Interviewer: How does a small protein grip a helix that exposes greasy side chains right beside acidic ones? That is the problem at this site on a response regulator from Alphaproteobacteria.

The target sequence is: MGNQNKILLVEDDAIIAMDLEMSLSDLGWEVMGPAPTADQAFDLIKSGLPDVAILDFNIRGGTSEQLAIALMEASVPVLFLSGDSSATDIDSLKECRVLAKPVSMDMISAALTEALGTLS

The starting minibinder, 78 residues long, is: SRVEFILYYRVEFRYNGRLRERRIEVPVEEDVEEDSELSDEVIDREYDELRDRIKERLKLRDSDINLFFLKVEPLPPQ

Here is the predicted structure of the unmutated complex.
Amino acid sequence: MGNQNKILLVEDDAIIAMDLEMSLSDLGWEVMGPAPTADQAFDLIKSGLPDVAILDFNIRGGTSEQLAIALMEASVPVLFLSGDSSATDIDSLKECRVLAKPVSMDMISAALTEALGTLS
Amino acid sequence: SRVEFILYYRVEFRYNGRLRERRIEVPVEEDVEEDSELSDEVIDREYDELRDRIKERLKLRDSDINLFFLKVEPLPPQ
Repeated sequence: MGNQNKILLVEDDAIIAMDLEMSLSDLGWEVMGPAPTADQAFDLIKSGLPDVAILDFNIRGGTSEQLAIALMEASVPVLFLSGDSSATDIDSLKECRVLAKPVSMDMISAALTEALGTLS
Repeated sequence: SRVEFILYYRVEFRYNGRLRERRIEVPVEEDVEEDSELSDEVIDREYDELRDRIKERLKLRDSDINLFFLKVEPLPPQ
């Protein structure tokens, strides 16, 4: 049972978070969260790292930048969801995959497959 | 004065044949009299809006969703 199917979801709009969580669960993911803040997400990962994370870049209290850096340092792939096509303006995060909102589950599934299946 | 509150709800819903439950926090900012609580009219308005948003987003029928108001508290400073 060493399954790589845990996914951290950070999204501060509760309705969007429920929608994404339900859709990810339908695809077989074990969802960590959803967490509306970076602090709550940090608390969740203290108990164990996810296999991949989906982060809304702009959240209450700031951004998910520091969380993303911590996850990448732990070798956890990060996908950003952004309402702005210029979400890659942060130098330290330029290599993270960014999906422009509105996103479909097809786009998310493809990005997750790429993040987990293709890179060394 | 302008005061920020958090409304706490619990939603129960049927999604793909399974019953689910979630907790929801909704911030709201209202102009209230000194030492006053958030009015029931605002709480009812936010309830209706939240219920409609959940139904629309998750494509639920009225029979698939129950939304419960739990409490309201002033937003903590910071």

Designer: It has to cover the nonpolar surface while leaving the carboxylates with partners or water. All structures and binding effects here are computed predictions, not measurements. The target's helix presents A14, I15, I16, M18 and M22 among the acids E21, D19 and D26, with D13 and R60 in loops. The starting binder meets it with its first two strands and first helix. Each variant is compared with the reference, the best design so far.

Interviewer: What happens with L50H, in the binder's helix?

Designer: It is predicted to bind much more tightly and becomes the reference. Histidine lies against the target's I15, as leucine does. Elsewhere, binder V11 reaches target M18, and binder Y15 rests against and hydrogen-bonds to target D26, while binder R22 leaves M18 and binder R57 leaves I16. A subtly reseated interface may be responsible, since the local contact hardly explains so large a gain.

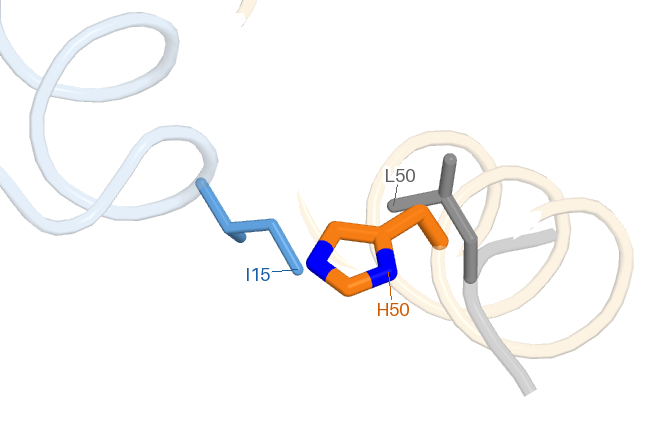
L50H beside target I15, with the old side chain gray, the new one orange and the target's residues blue. Each close-up shows one of several predicted models, with close polar atoms joined by dashes; only those that persist from model to model count as bonds in the text.

Interviewer: And V26A, on the second strand?

Designer: Predicted binding is weaker. Neither side chain holds a steady contact with the target. Binder R22 regains target M18, but V11 loses it, and binder Y15 and N16 lose contacts with target D26. Valine suits a strand better than alanine, so it may support the binding face indirectly.

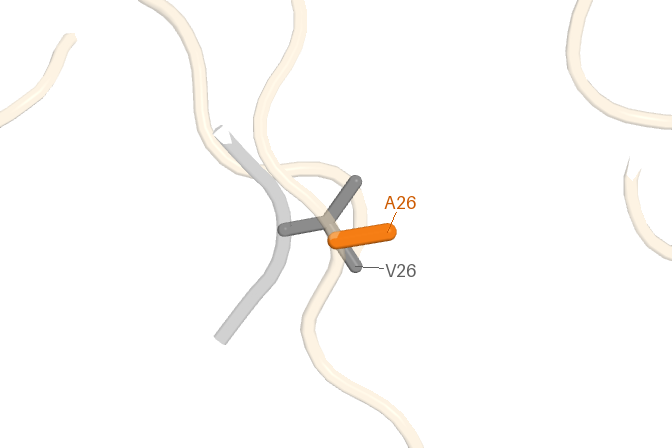
The binder's V26A, with no target residue near enough to draw.

Interviewer: What about I24Y, on the same strand?

Designer: That variant ranks lower. Tyrosine touches the target's A14 and M18 just as isoleucine does, but binder I54 comes off M18 and binder E25 loses its salt bridge to target R60. The larger ring probably crowds its neighbors.

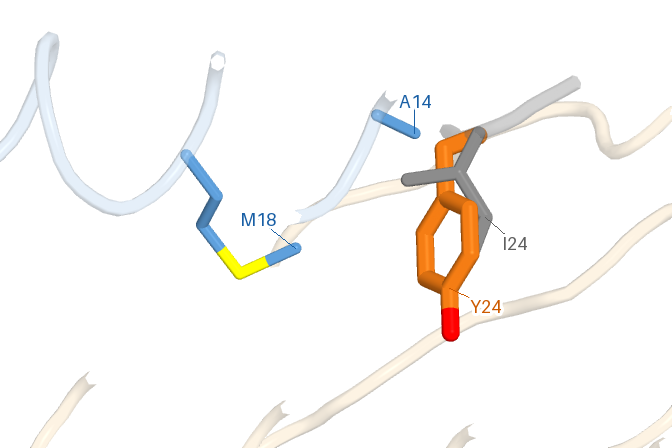
I24Y with the target's A14 and M18.

Interviewer: How do Y15R, P27A and L58F fare together?

Designer: They are expected to enhance affinity, and all three enter the reference. On the first strand, R15 gives up tyrosine's contacts with target M22 and D26 for a salt bridge to D19. A27, on the second strand, touches target R60, and F58, in the helix, covers M18, D19 and M22 as leucine does.

Binder R18 and R20 now pair with target D26, and R20 also leans on M22. The binder loses N16's hydrogen bond to D26, I24's contact with A14 and E25's bridge to R60. Better charge pairing along the acidic helix is a plausible cause, though no single substitution can take the credit.

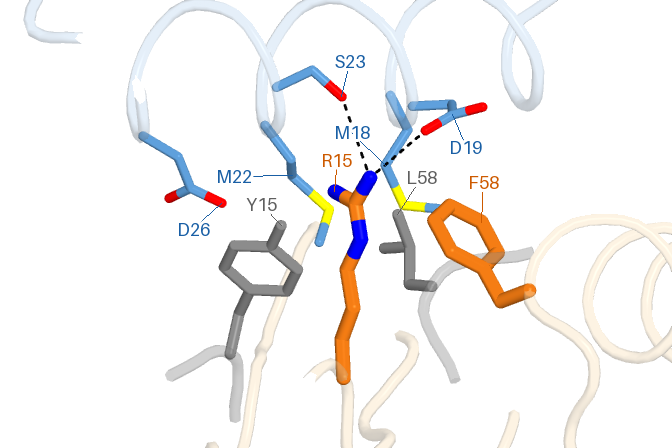
L58F and Y15R with the target's M18, D19, M22, S23 and D26.

Interviewer: What comes of I24Q with H50M?

Designer: The pair is predicted to destabilize the complex severely. Q24 still meets the target's M18, M50 only grazes I15, as H50 now does, and binder A27 loses target R60. A polar amide may be a poor cover for methionine, but the contacts change little and either substitution could be costly.

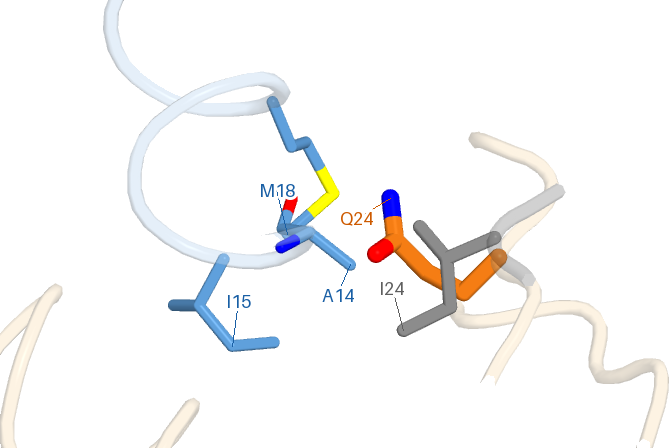
I24Q with the target's A14, I15 and M18.

Interviewer: And I24R, I54T and F58L?

Designer: This variant ranks far lower, with no reliable binding pose. In the reference, all three binder positions touch the target's M18, with I54 also covering I15 and F58 reaching D19 and M22. Adding a charge and a hydroxyl there plausibly spoils the nonpolar center, although I cannot separate the effects.

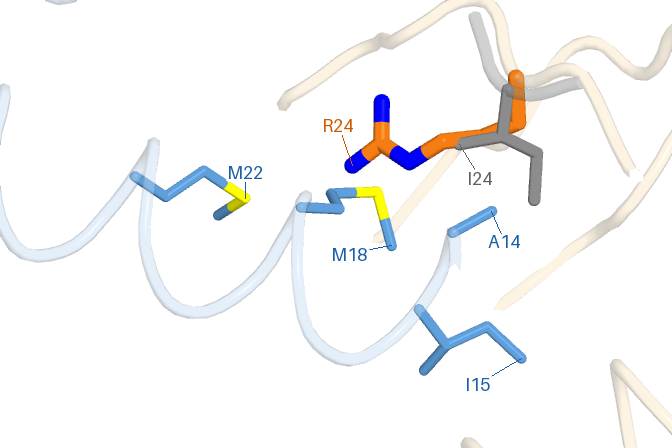
I24R laid onto the earlier design's pose, with the target's A14, I15, M18 and M22.

Interviewer: What does R57Q do in the binder's helix?

Designer: Predicted binding is essentially unchanged, so the reference stays. Glutamine keeps arginine's packing against the target's I15 and D19 and replaces the salt bridge to D19 with a hydrogen bond. A neutral donor seems sufficient, perhaps because binder R15 already offers that acid a positive charge.

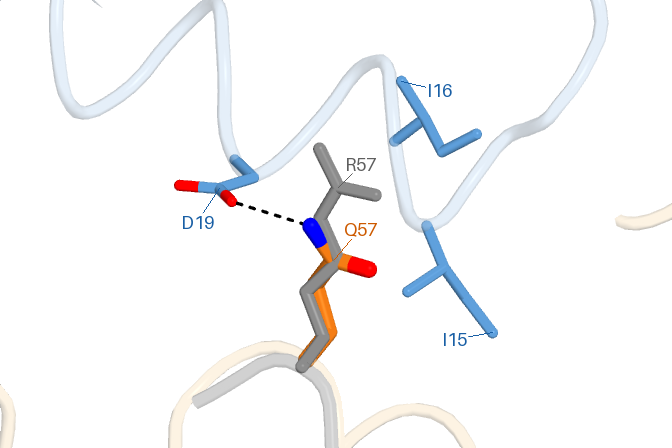
R57Q with the target's I15, I16 and D19.

Interviewer: Suppose R57Q comes with S36A.

Designer: It ranks about level with the reference and is not kept. Binder position 36 lies in a loop with no lasting target contact, and Q57 again hydrogen-bonds to target D19. Binder F13 slips off target M18 and A27 off R60, apparently at little cost.

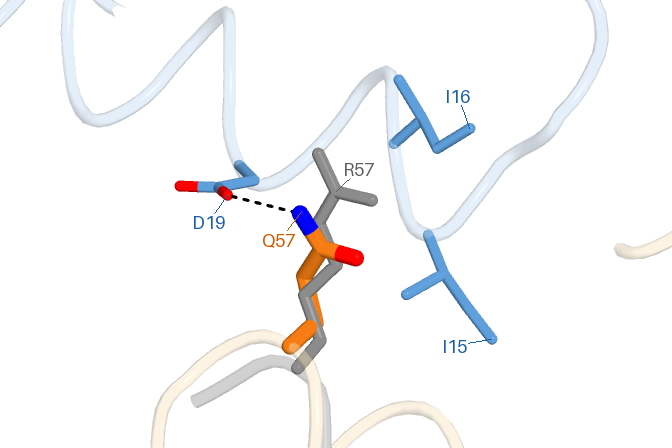
R57Q, from the variant with S36A, near the target's I15, I16 and D19.

Interviewer: And R57Q with F13L?

Designer: This one is predicted to bind more tightly, and both substitutions are carried forward. On the first strand, F13 touches the target's M18 and M22, whereas L13 touches only M22. Q57 behaves as before, and binder A27 loses target R60. Since R57Q alone makes no real difference, the gain points to F13L, at least alongside glutamine. The smaller, more flexible leucine may fit the methionine better, though the contacts alone do not show why.

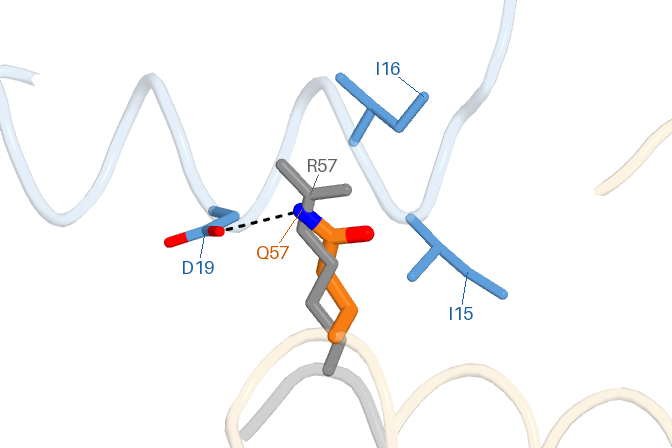
R57Q, from the variant with F13L, near the target's I15, I16 and D19.

Interviewer: What about R22L, on the second strand?

Designer: It is expected to reduce affinity sharply, and no dependable pose emerges. The binder's R22 lays its chain across the target's M18 and M22 while its tip forms a salt bridge with E21. Leucine is shorter and uncharged, so it presumably cannot serve both the greasy patch and its acidic rim.

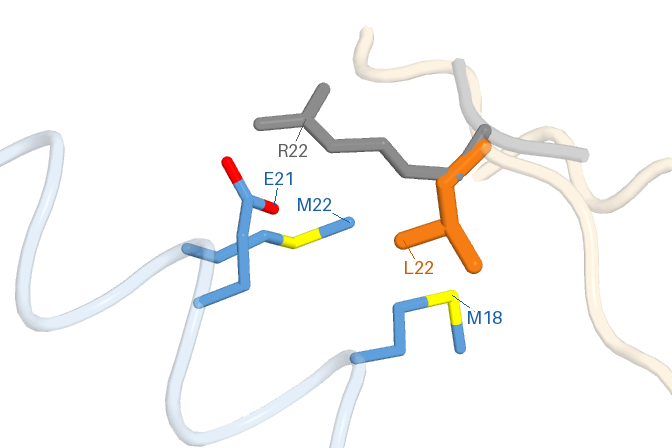
R22L laid onto the earlier design's pose, with the target's M18, E21 and M22.

Interviewer: How do R2M, N16K and K71R turn out?

Designer: Predicted binding is far weaker, again without a trustworthy pose. These binder positions sit in the first strand, a loop and the third strand, and none steadily touches the target in the reference. The contacts do not explain the drop.

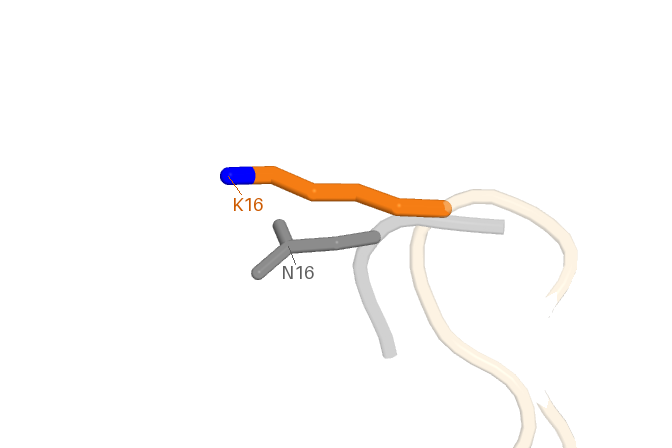
N16K laid onto the earlier design's pose, with no target residue near enough to draw.

Interviewer: And N16K with E25N and I65L?

Designer: The variant ranks lower. Binder position 25 only brushes the target's A14 before and after, while 16 and 65, the latter on the third strand, stay clear of the target. Altered loop or strand preferences could matter, but the interface offers no clear cause.

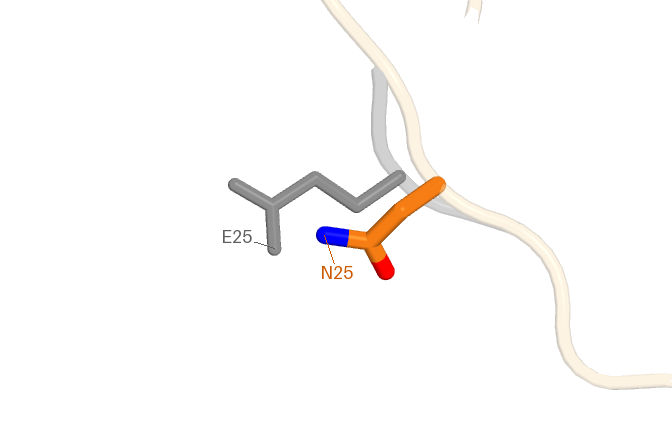
The binder's E25N, with no target residue near enough to draw.

Interviewer: What does V26A do in the current reference?

Designer: It is predicted to bind more weakly here too. Valine's faint contact with the target's A14 disappears. Because the substitution also costs something in the earlier background, without a steady contact to lose, support for the binder's strand seems the likelier role.

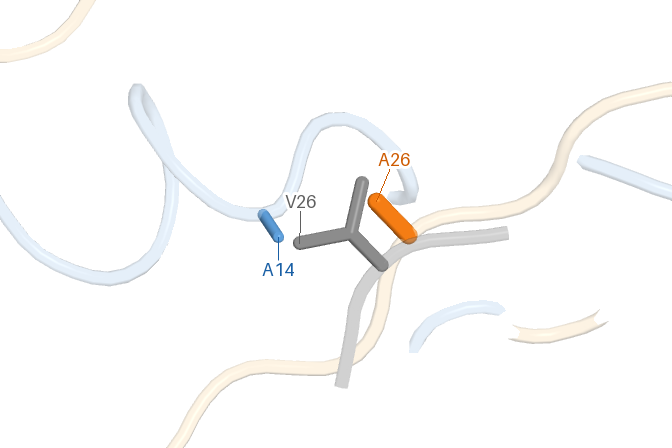
V26A near the target's A14.

Interviewer: And F58L by itself?

Designer: Predicted affinity stays about the same, and F58 remains. Leucine keeps the target's M18 and D19 but no longer reaches M22. Either hydrophobic side chain seems adequate, which suggests that the earlier loss with I24R and I54T owes more to those two.

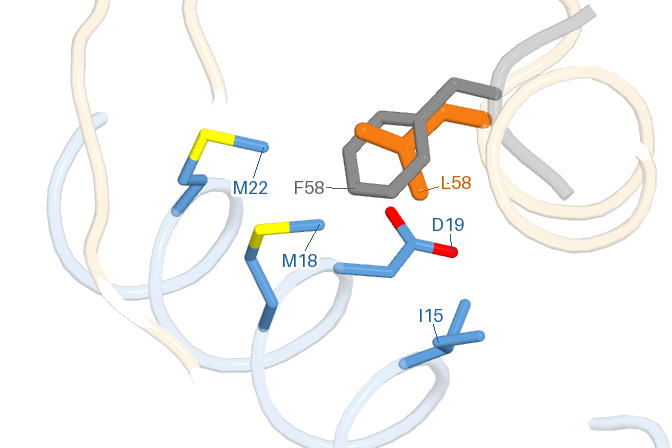
F58L with the target's I15, M18, D19 and M22.

Interviewer: What happens with Y8T, N16K and V26A?

Designer: Together they are predicted to destabilize the complex. Binder position 8, on the first strand, and position 16 make no steady target contact, and position 26 skims target A14 either way. V26A is unfavorable alone, so the other two need not be responsible.

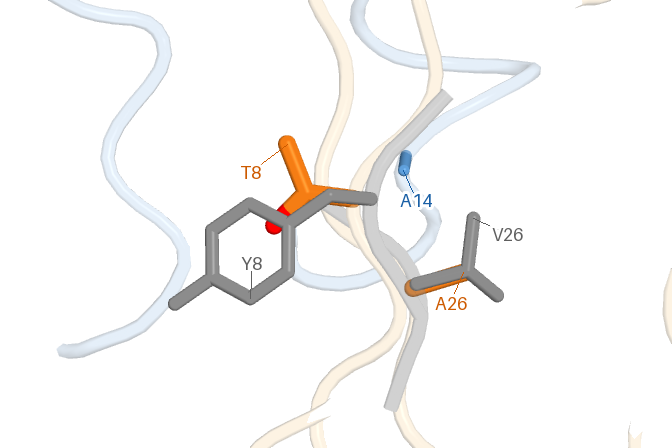
V26A and Y8T, from the variant with N16K, near the target's A14.

Interviewer: And Y8T and V26A with E33P?

Designer: That combination ranks much lower. The slight touch between binder position 26 and target A14 goes, and positions 8 and 33 stay off the target. Proline restricts the backbone and might strain the binder's loop, but it is never tried alone.

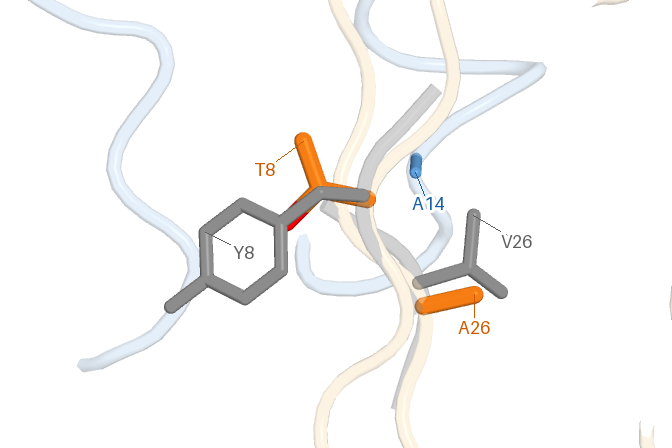
V26A and Y8T, from the variant with E33P, near the target's A14.

Interviewer: What about R15K?

Designer: Expected affinity hardly moves, so arginine stays. Lysine preserves the salt bridge to the target's D19 and adds a hydrogen bond to S23, with no evident benefit. The positive charge appears to matter more than the group carrying it.

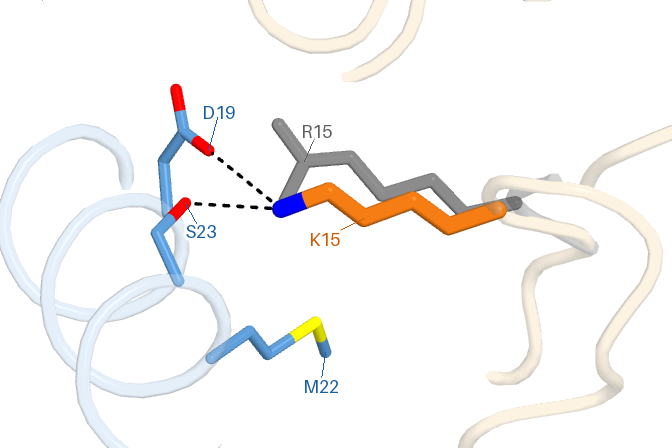
R15K with the target's D19, M22 and S23.

Interviewer: How about R15M, E25D and F58Y?

Designer: The variant is predicted to bind far more weakly. Binder M15 loses the salt bridge to target D19 and only grazes M22, while D25 brushes A14 as glutamate does. Y58 hydrogen-bonds to D19 and still lies on D19 and M22, but leaves M18. Binder Q57 also stops packing against target I15 and D19. The new hydrogen bond probably cannot repay the lost charge pair and nonpolar cover, though the blame cannot be divided.

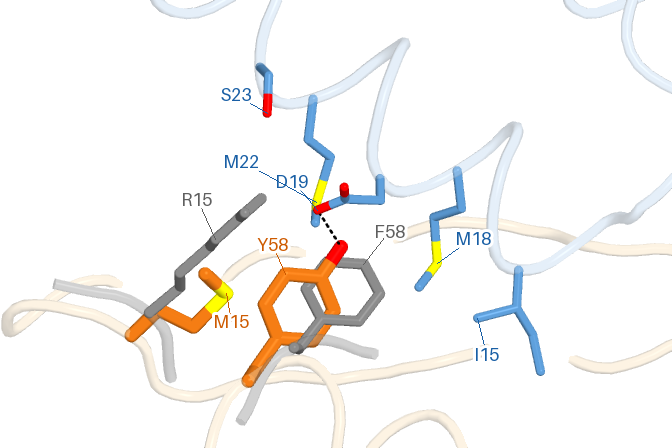
F58Y and R15M with the target's I15, M18, D19, M22 and S23.

Interviewer: And R53I with I54Y, in the binder's helix?

Designer: They are expected to reduce affinity greatly, leaving no credible pose. In the reference, R53 bridges to the target's D13 and lies on I15, while I54 fits against I15 and M18. Isoleucine cannot pair with the acid, and tyrosine may be too bulky for its slot. Either could contribute.

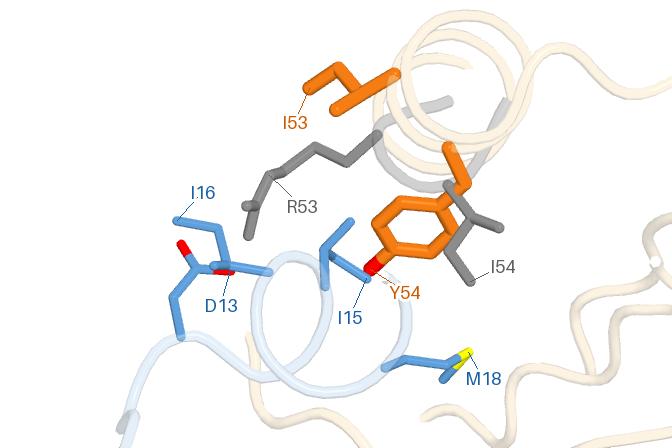
I54Y and R53I laid onto the earlier design's pose, with the target's D13, I15, I16 and M18.

Interviewer: Which design comes out best overall?

Designer: The one carrying F13L, Y15R, P27A, L50H, R57Q and L58F. It ranks far higher than the start, and its interface is predicted with confidence.

Its sequence is: SRVEFILYYRVELRRNGRLRERRIEVAVEEDVEEDSELSDEVIDREYDEHRDRIKEQFKLRDSDINLFFLKVEPLPPQ

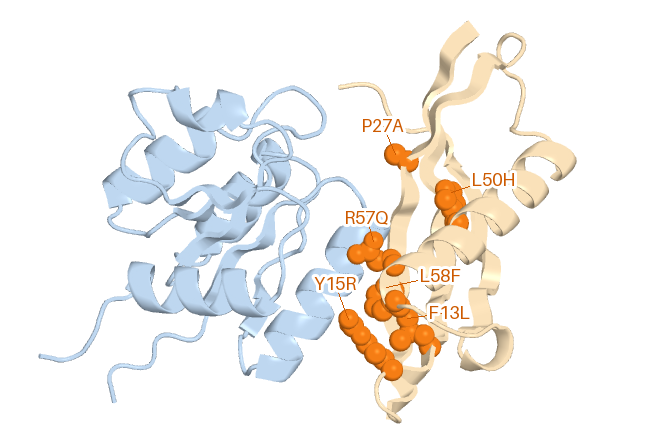
The whole final complex, with the target pale blue, the binder pale orange and side chains that differ from the start as orange spheres.

Interviewer: So what does this target want from a binder?

Designer: The predictions favor a compact nonpolar cover over the target's I15, M18 and M22, supplied by binder V11, L13, I24, I54 and F58. Leucine appears preferable to phenylalanine at 13, and either serves at 58. Around that center they favor long, positive side chains facing the acids: binder R53 for target D13, R15 or K15 for D19, R22 for E21, and R18 and R20 for D26. At binder position 57, glutamine does as well as arginine. They also favor histidine over leucine at 50 and valine over alanine at 26, though neither ends up with much target contact.

They disfavor swapping R22 for leucine and enlarging I24 to tyrosine. With less certainty, because the substitutions come in groups, they argue against polar residues at 24 or 54, a bulky ring at 54, and removing the charge at 15 or 53.